Biochemist: The target is a lactococcin 972 family bacteriocin from Bacillota.

Target sequence: MDNYNGLVRSEVLDQPSTQDGTALRKITSGSKDGGYWIRGTNSTKVISKYKHYKKAGRASVVNKYGEYRDGGWKKAGVFSSAQVRKTSSGNKAYYDHK

Starting minibinder: MTEDELIEILMKLDDMQQAIQEFLENLPDDEENKARAAAAEERKDEIQPLQDEVIARIEAVRAEEEEEEEEEEQ

The two are predicted to dock like this:
Amino acid sequence: MDNYNGLVRSEVLDQPSTQDGTALRKITSGSKDGGYWIRGTNSTKVISKYKHYKKAGRASVVNKYGEYRDGGWKKAGVFSSAQVRKTSSGNKAYYDHK
Amino acid sequence: MTEDELIEILMKLDDMQQAIQEFLENLPDDEENKARAAAAEERKDEIQPLQDEVIARIEAVRAEEEEEEEEEEQ
Repeated sequence: MDNYNGLVRSEVLDQPSTQDGTALRKITSGSKDGGYWIRGTNSTKVISKYKHYKKAGRASVVNKYGEYRDGGWKKAGVFSSAQVRKTSSGNKAYYDHK
Repeated sequence: MTEDELIEILMKLDDMQQAIQEFLENLPDDEENKARAAAAEERKDEIQPLQDEVIARIEAVRAEEEEEEEEEEQ
């Protein structure tokens, strides 16, 4: 539905939003838009962690029931971090910067 | 050390930073606690370069993996 209603700057399509098996960990990370983004799922949670090297950064997550967690804006160099319980599908991770 | 292991270390460092932030949020804002607040802020600042070191190592591991893939091509 509108479970991520406009906080999206990027959506990870192949990691937190689909069936990832029962016990498999699917956490990836990398440089994104002048920052560093860690995202994915473990056995129980959807995870997003983002820091921008020069701007404020923000990470957030949502599951298929619209349960949303926001890590808040953090100053340059500091990770914003969010997690919420994982659902069978519809799990999404987001980052933003300003 | 593998990329996955380095990512786990990076997340553990962030867990430490989040715990320090929660400590600071629950610390009374008064004169008696100012020194403890300053020490906790300093510890938060010390974690940031450790995270950047781990990120640099992740990037180095990725660069090595890319070189190995290129060697397999003829």

Structural biologist: Every structure and binding effect here is computed rather than measured.

Biochemist: True or false: relative to the starting binder, p.Ile58Met with p.Arg62Asn would favor binding.

Structural biologist: False; predicted binding is far worse. In the binder's second helix, Met58 rests on target Tyr36, which isoleucine only grazed, while Asn62 loses arginine's hydrogen bonds to target Ser29. Neither change can be blamed separately, and the start remains the incumbent.

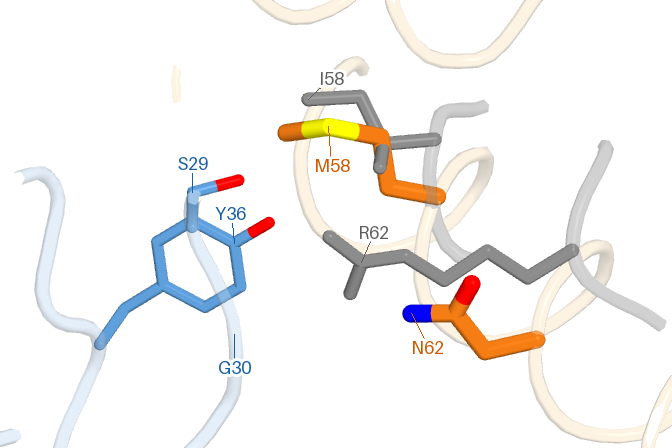
Changes p.Ile58Met and p.Arg62Asn near target Ser29 and Tyr36, with old side chains gray, new ones orange and target residues blue. Only one of the repeated predictions is pictured each time, with dashes for its possible hydrogen bonds; the discussion ignores those that don't recur across predictions.

Biochemist: Any binding benefit from p.Gln48Asn with p.Ile55Met?

Structural biologist: None; the pair is a predicted liability. Binder residue 48 stays peripheral. Ile55 sits against target Tyr36, and the longer methionine also reaches target Lys51, Tyr53 and Phe79. That wider contact doesn't explain the decline.

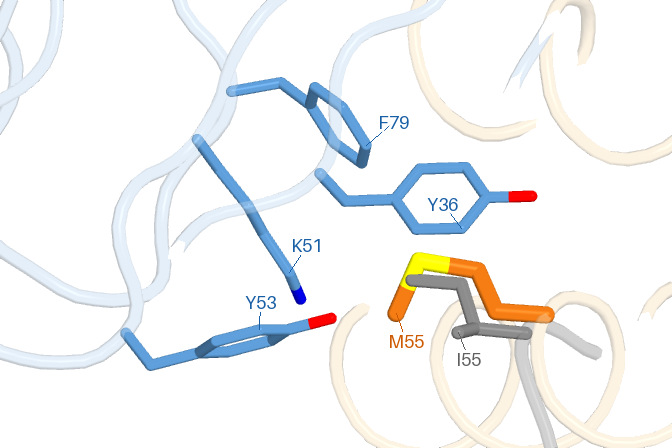
Change p.Ile55Met with target Tyr36, Lys51, Tyr53 and Phe79.

Biochemist: True or false: p.Leu10Val with p.Met11Arg alters binding very little.

Structural biologist: False; modelled binding deteriorates sharply. In the first helix, Leu10 covers target Tyr36 and Ile38, and Met11 covers target Ile27, Ile38 and Lys49. The pose shifts, taking Val10 to target Tyr53 and leaving Arg11 with glancing contacts. A shorter side chain and a positive charge probably suit this greasy, lysine-edged patch poorly.

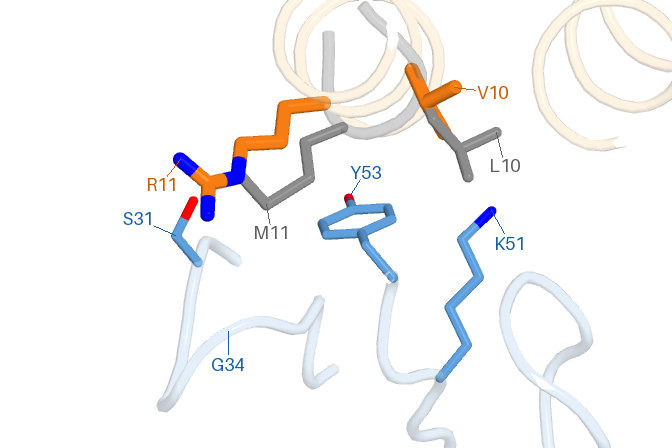
Changes p.Leu10Val and p.Met11Arg near target Ser31 and Tyr53, with the old binder overlaid on the new pose.

Biochemist: True or false: a candidate with p.Ile7Val and p.Ile58Pro would outperform the incumbent.

Structural biologist: False, it is expected to underperform badly. Val7 settles on target Ile27, which isoleucine only brushed, but Pro58 makes no lasting contact. Binder Leu10 leaves target Tyr36, and Arg62 loses its bond to the target Ser29 backbone. Proline may distort the second helix, though it isn't tested alone.

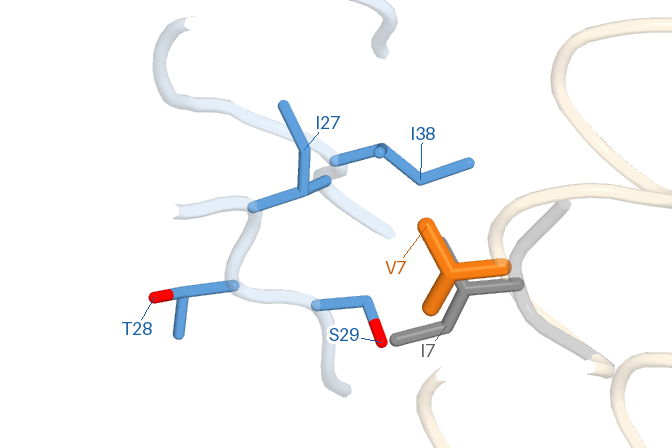
Change p.Ile7Val with target Ile27, Thr28, Ser29 and Ile38.

Biochemist: Classify binding with p.Asp14Ala and p.Asp52Glu as increased, decreased or unchanged.

Structural biologist: Increased, by prediction, so this becomes the incumbent. Ala14 keeps touching target Phe79 but gives up aspartate's salt bridge to target Lys49 and hydrogen bond to Ser81. Glu52 retains the salt bridge to target Lys51, and its extra length adds packing and a hydrogen bond with Tyr53. Binder Gln17 also engages the target's Val78 and Phe79 backbone. Removing a charge beside an aromatic ring may help, as may glutamate's reach.

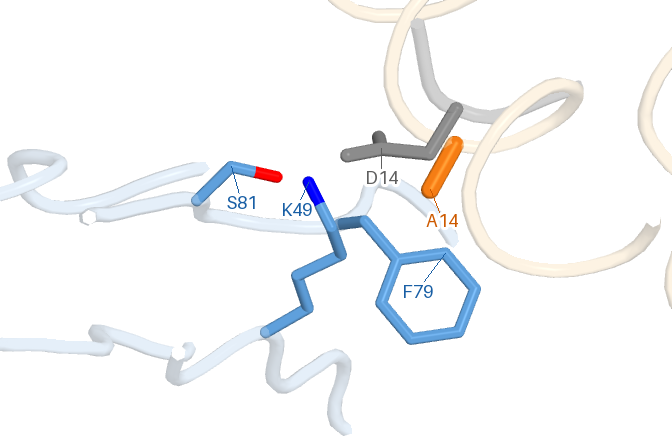
Change p.Asp14Ala with target Lys49, Phe79 and Ser81.

Biochemist: My colleague thinks p.Glu42Gln with p.Glu52Asn binds more poorly than the new incumbent. Is that so?

Structural biologist: No, predicted binding is comparable, and the incumbent stays. Binder residue 42 has no stable contact either way. Asn52 trades the salt bridge for a hydrogen bond to target Lys51 and lets go of Tyr53, while binder Glu59 gains a bond to target Ser31. A charge at 52 seems dispensable.

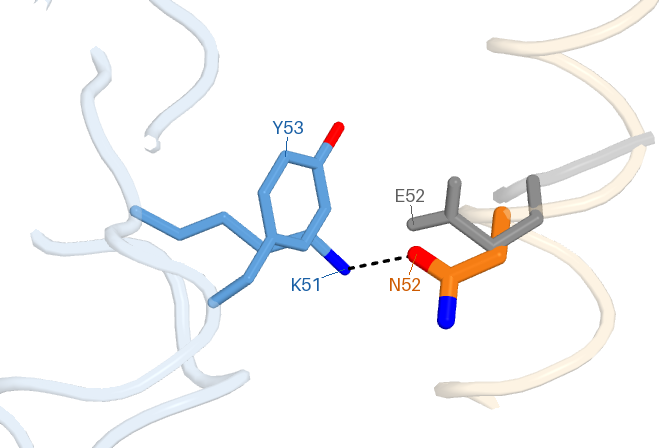
Change p.Glu52Asn with target Lys51 and Tyr53.

Biochemist: True or false: p.Met11Val with p.Gln51Val would favor binding.

Structural biologist: False; the models say it disfavors binding. Met11 spans target Ile27, Ile38, Ile47 and Lys49, whereas valine only skims the last three. Binder Gln51 hydrogen-bonds to target Lys51 and leans on Phe79, and valine hardly reaches either. Both replacements look too short.

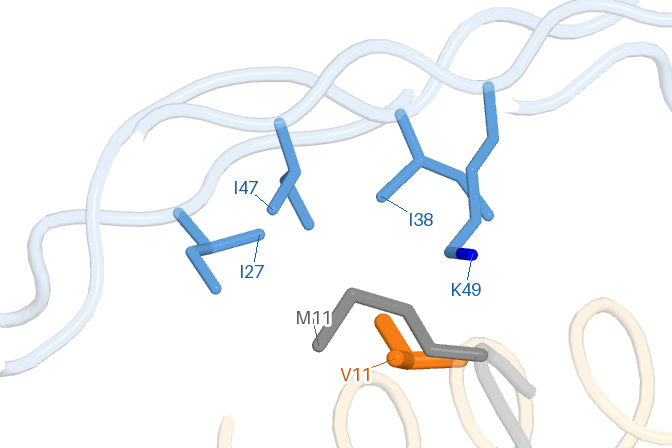
Change p.Met11Val with target Ile27, Ile38, Ile47 and Lys49.

Biochemist: Any benefit from p.Ile55Thr with p.Arg62Thr?

Structural biologist: None; the predicted cost is large. The binder docks differently, with Thr55 at target Thr28 and Ser29 instead of Tyr36, and Thr62 at target Arg25 and Asn42 instead of Ser29. A small polar residue may be a poor partner for the tyrosine ring.

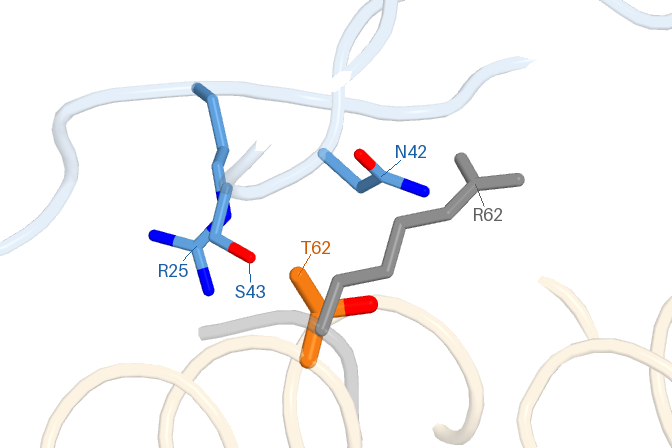
Change p.Arg62Thr with target Arg25, Asn42 and Ser43, the old binder overlaid on the new pose.

Biochemist: True or false: p.Ile55Val with p.Arg62Thr makes little difference.

Structural biologist: False; computed binding deteriorates greatly, again in another pose. Val55 leaves target Tyr36 and grazes Ile27 and Ser29, while Thr62 just brushes target Arg25. Keeping 55 hydrophobic is no rescue, so isoleucine's size may matter, although both candidates share Thr62.

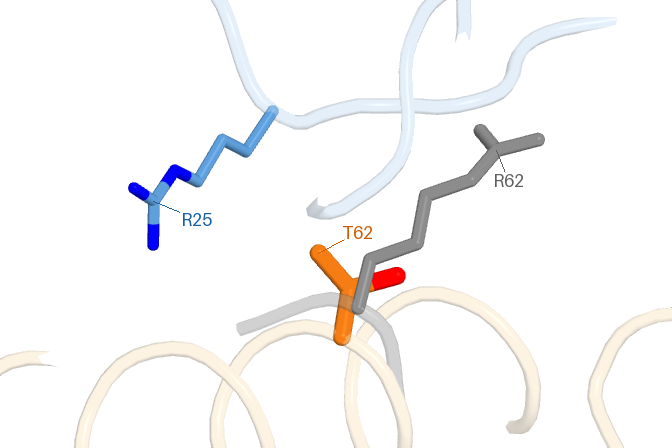
Change p.Arg62Thr with target Arg25, the old binder overlaid on the new pose.

Biochemist: True or false: p.Leu10Phe with p.Gln18His would beat the incumbent.

Structural biologist: False, it is predicted to fall far behind, with no reliable placement on the target. Binder Gln18 has only a faint contact with target Ser81, whereas Leu10 nestles against target Tyr36 and Ile38. I suspect the rigid ring doesn't fit there, but cannot read new contacts.

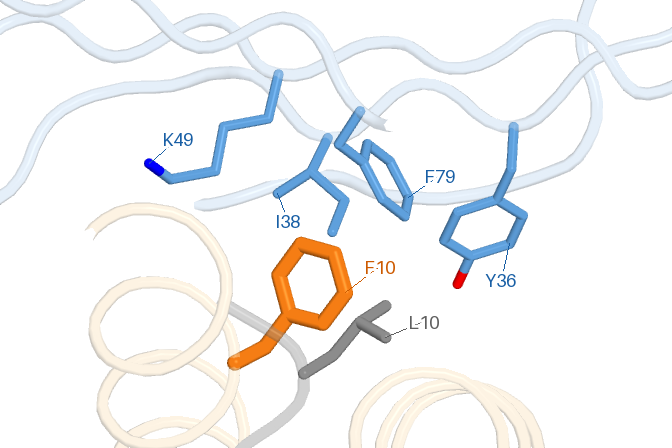
Change p.Leu10Phe with target Tyr36, Ile38, Lys49 and Phe79.

Biochemist: Increased, decreased or unchanged with p.Ala14Met and p.Gln17Met?

Structural biologist: Decreased, and heavily, in the prediction. Met14 extends beyond target Phe79 to Ile38 and Lys49, while Met17 abandons glutamine's contacts with the target's Gly77 to Phe79 loop. Binder Ile7, Leu10 and Met11 each lose a packing partner, as though added bulk at 14 pries the first helix away.

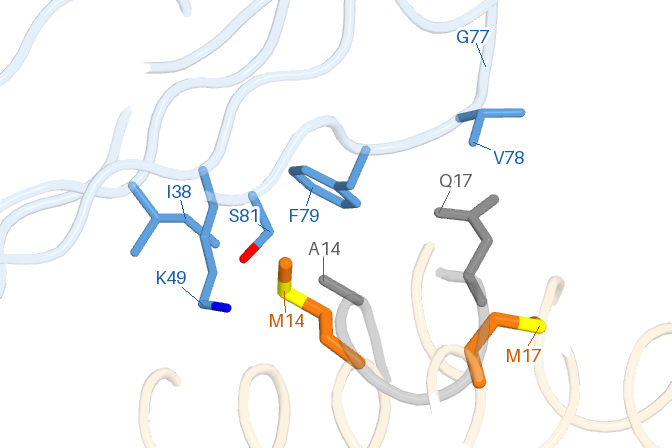
Changes p.Ala14Met and p.Gln17Met with target Ile38, Lys49, Val78 and Phe79.

Biochemist: Is my colleague right that p.Gln17Met with p.Glu59Ile weakens binding?

Structural biologist: No, modelled binding is similar, so the incumbent stands. Met17 again loses the loop contacts, and binder residue 59 merely brushes target Ser31 either way. Since Met17 is tolerated here, Met14 is the likelier cause of the previous decline.

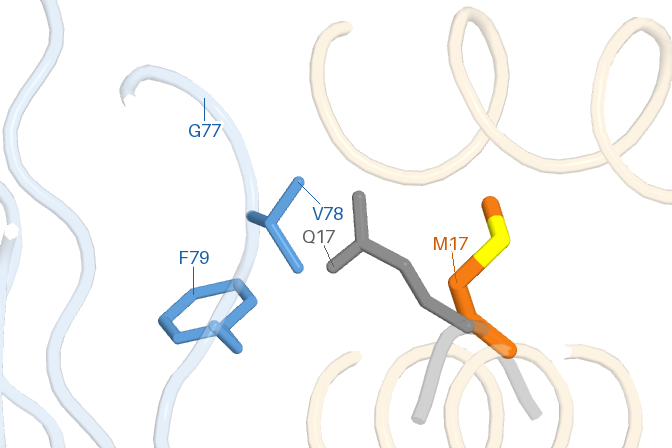
Change p.Gln17Met with target Gly77, Val78 and Phe79.

Biochemist: True or false: p.Lys44Leu with p.Glu59Gln would favor binding.

Structural biologist: False; binding is expected to be about the same. Leu44 removes a positive charge near target Lys75, and Gln59 hydrogen-bonds to target Ser31. Both sound helpful, but perhaps lie too near the interface's edge to matter. Neither is kept.

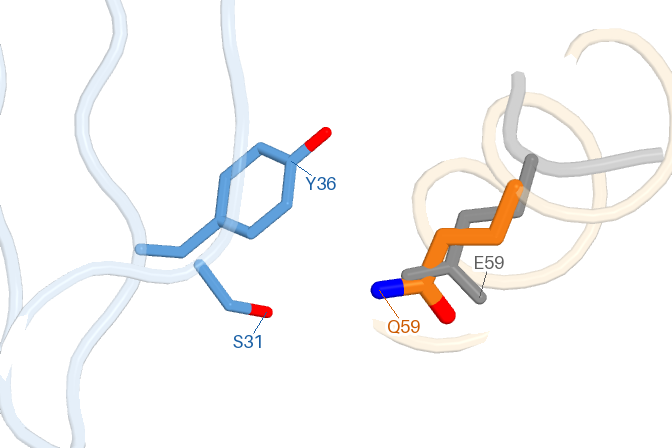
Change p.Glu59Gln with target Ser31 and Tyr36.

Biochemist: Any benefit from p.Gln48His with p.Glu59Pro?

Structural biologist: No predicted benefit, no harm, and no new incumbent. His48 skims target Gly77, as glutamine did, and also Lys51. Pro59 loses a faint touch on target Ser31. Position 59 apparently contributes little, accepting even a residue that usually disturbs helices.

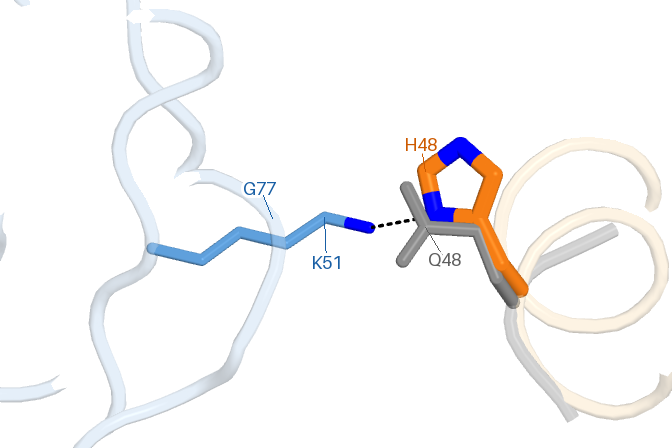
Change p.Gln48His with target Lys51 and Gly77.

Biochemist: True or false: p.Leu10Lys with p.Met11Ile leaves binding much as it is.

Structural biologist: False; predicted binding falls steeply, and no trustworthy pose emerges. Lysine would bring a charge to the patch at target Tyr36 and Ile38, and branched isoleucine may lack methionine's reach across target Ile27, Ile47 and Lys49. Either could be responsible.

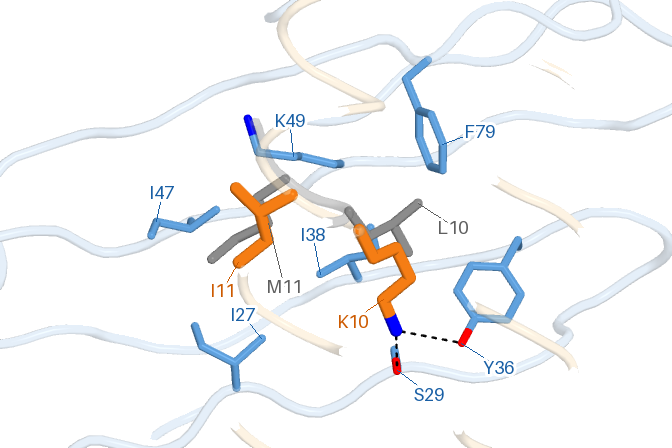
Changes p.Leu10Lys and p.Met11Ile with target Ile27, Tyr36, Ile38, Ile47 and Lys49.

Biochemist: True or false: p.Met11Phe with p.Gln48Asp would outperform the incumbent.

Structural biologist: False, it would do far worse by prediction, again without a dependable pose. Binder Gln48 hardly meets target Gly77, so suspicion falls on position 11, where a stiff ring may not mold to the target's isoleucines as methionine does.

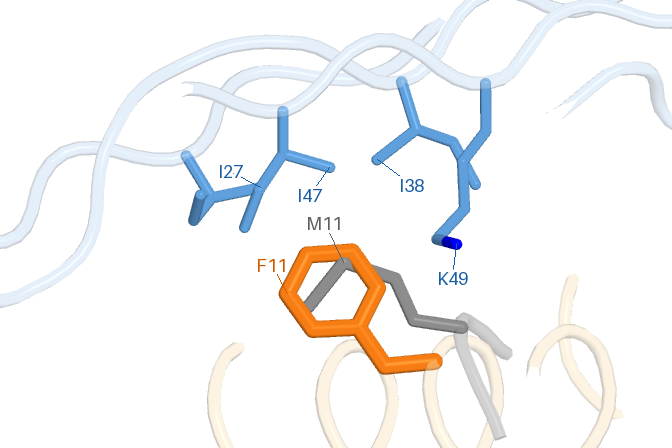
Change p.Met11Phe with target Ile27, Ile38, Ile47 and Lys49.

Biochemist: How would you classify p.Glu59Leu with p.Arg62Leu?

Structural biologist: Predicted binding is decreased. The binder sits differently, trading its bonds to target Ser29 for packing of Leu59 on target Lys26 and of Leu62 on Lys26, Ile27 and Asn42. Two exposed leucines may encourage a competing, poorer arrangement.

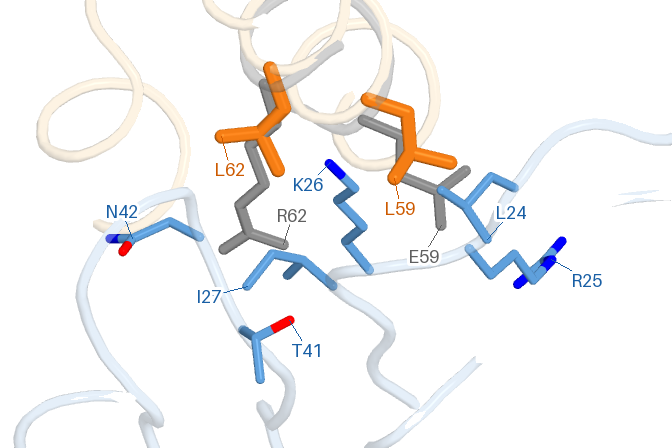
Changes p.Glu59Leu and p.Arg62Leu near target Lys26, Ile27 and Asn42, with the old binder overlaid on the new pose.

Biochemist: My colleague expects p.Gln17Glu with p.Arg62Asn to bind more poorly. Your opinion?

Structural biologist: No, it is predicted to bind more strongly, and becomes the incumbent. Glu17 keeps the packing on target Val78 and the bond to the Phe79 backbone, losing the one to Gly77. Asn62 gives up target Ser29, while binder Glu59 bonds to target Ser31. Contacts don't explain the gain, but a more negative binder may suit this lysine-rich face. Arg62 is evidently not essential, which points toward Met58 in the first candidate, albeit in a different background.

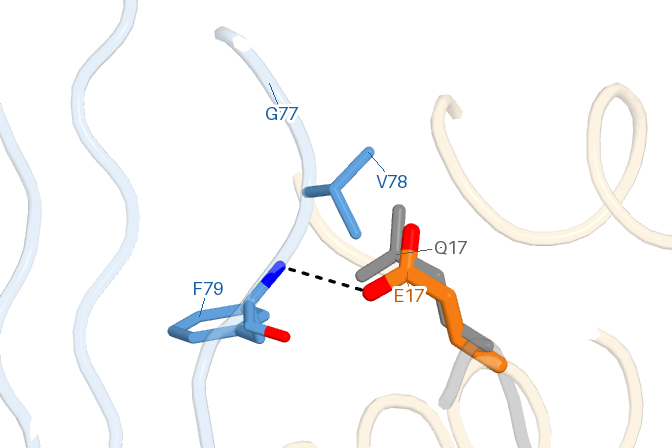
Change p.Gln17Glu with target Gly77, Val78 and Phe79.

Biochemist: True or false: p.Met11Lys with p.Ile55Val would favor binding.

Structural biologist: False; it strongly disfavors modelled binding. In an altered pose, Lys11 leaves the target's isoleucine cluster for Phe79, and Val55 leaves target Tyr36 for light contact with Ile27 through Ser29. Two hydrophobic anchors are probably weakened at once.

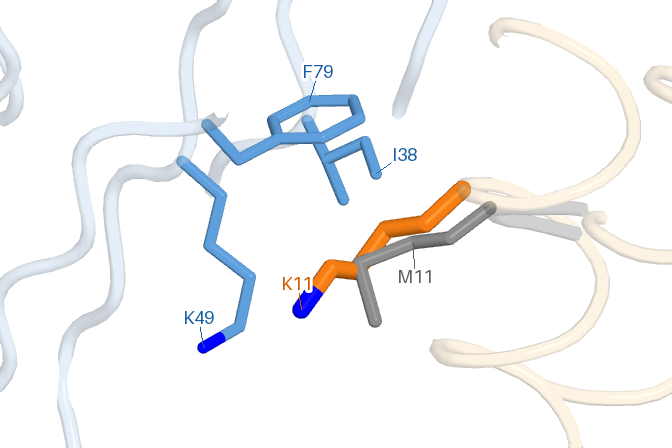
Change p.Met11Lys with target Ile38, Lys49 and Phe79, the old binder overlaid on the new pose.

Biochemist: Which design comes out best overall?

Structural biologist: The one carrying p.Asp14Ala, p.Gln17Glu, p.Asp52Glu and p.Arg62Asn. Its interface is confidently modelled, and its predicted binding far exceeds the start's.

Final sequence: MTEDELIEILMKLADMEQAIQEFLENLPDDEENKARAAAAEERKDEIQPLQEEVIARIEAVNAEEEEEEEEEEQ

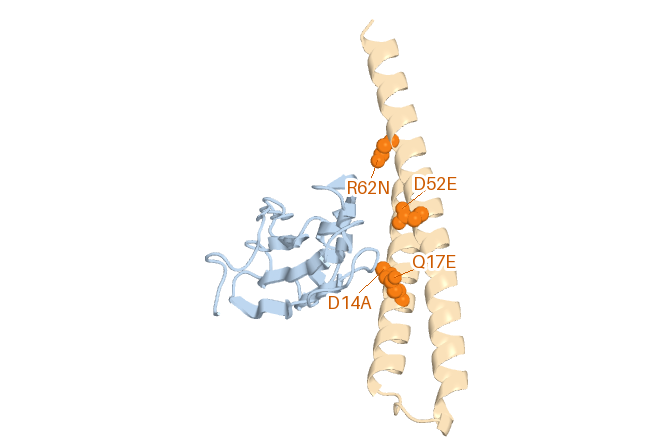
The whole final complex, with the target pale blue, the binder pale orange and side chains that differ from the start as orange spheres.

Biochemist: What does this target want from a binder?

Structural biologist: The predictions favor an aliphatic core on the target's strands: binder Leu10 on Tyr36 and Ile38, flexible Met11 across Ile27, Ile38, Ile47 and Lys49, and Ile55 on Tyr36, with Ile7 alongside on Ile27 through Ser29. Position 14 seems best kept small beside target Phe79.

Around that core they favor acidic or polar side chains: binder Asp15 at target Lys49, Gln51 and Glu52 at target Lys51, and Glu17 at the target's Val78 and Phe79 loop. Binder positions 42, 44 and 59 look permissive, and 62 accepts asparagine.

They disfavor positive, aromatic or shorter replacements at 10 and 11, bulk at 14, and replacing Ile55 or Ile58. Because every candidate pairs two changes, these preferences for individual positions remain inferences.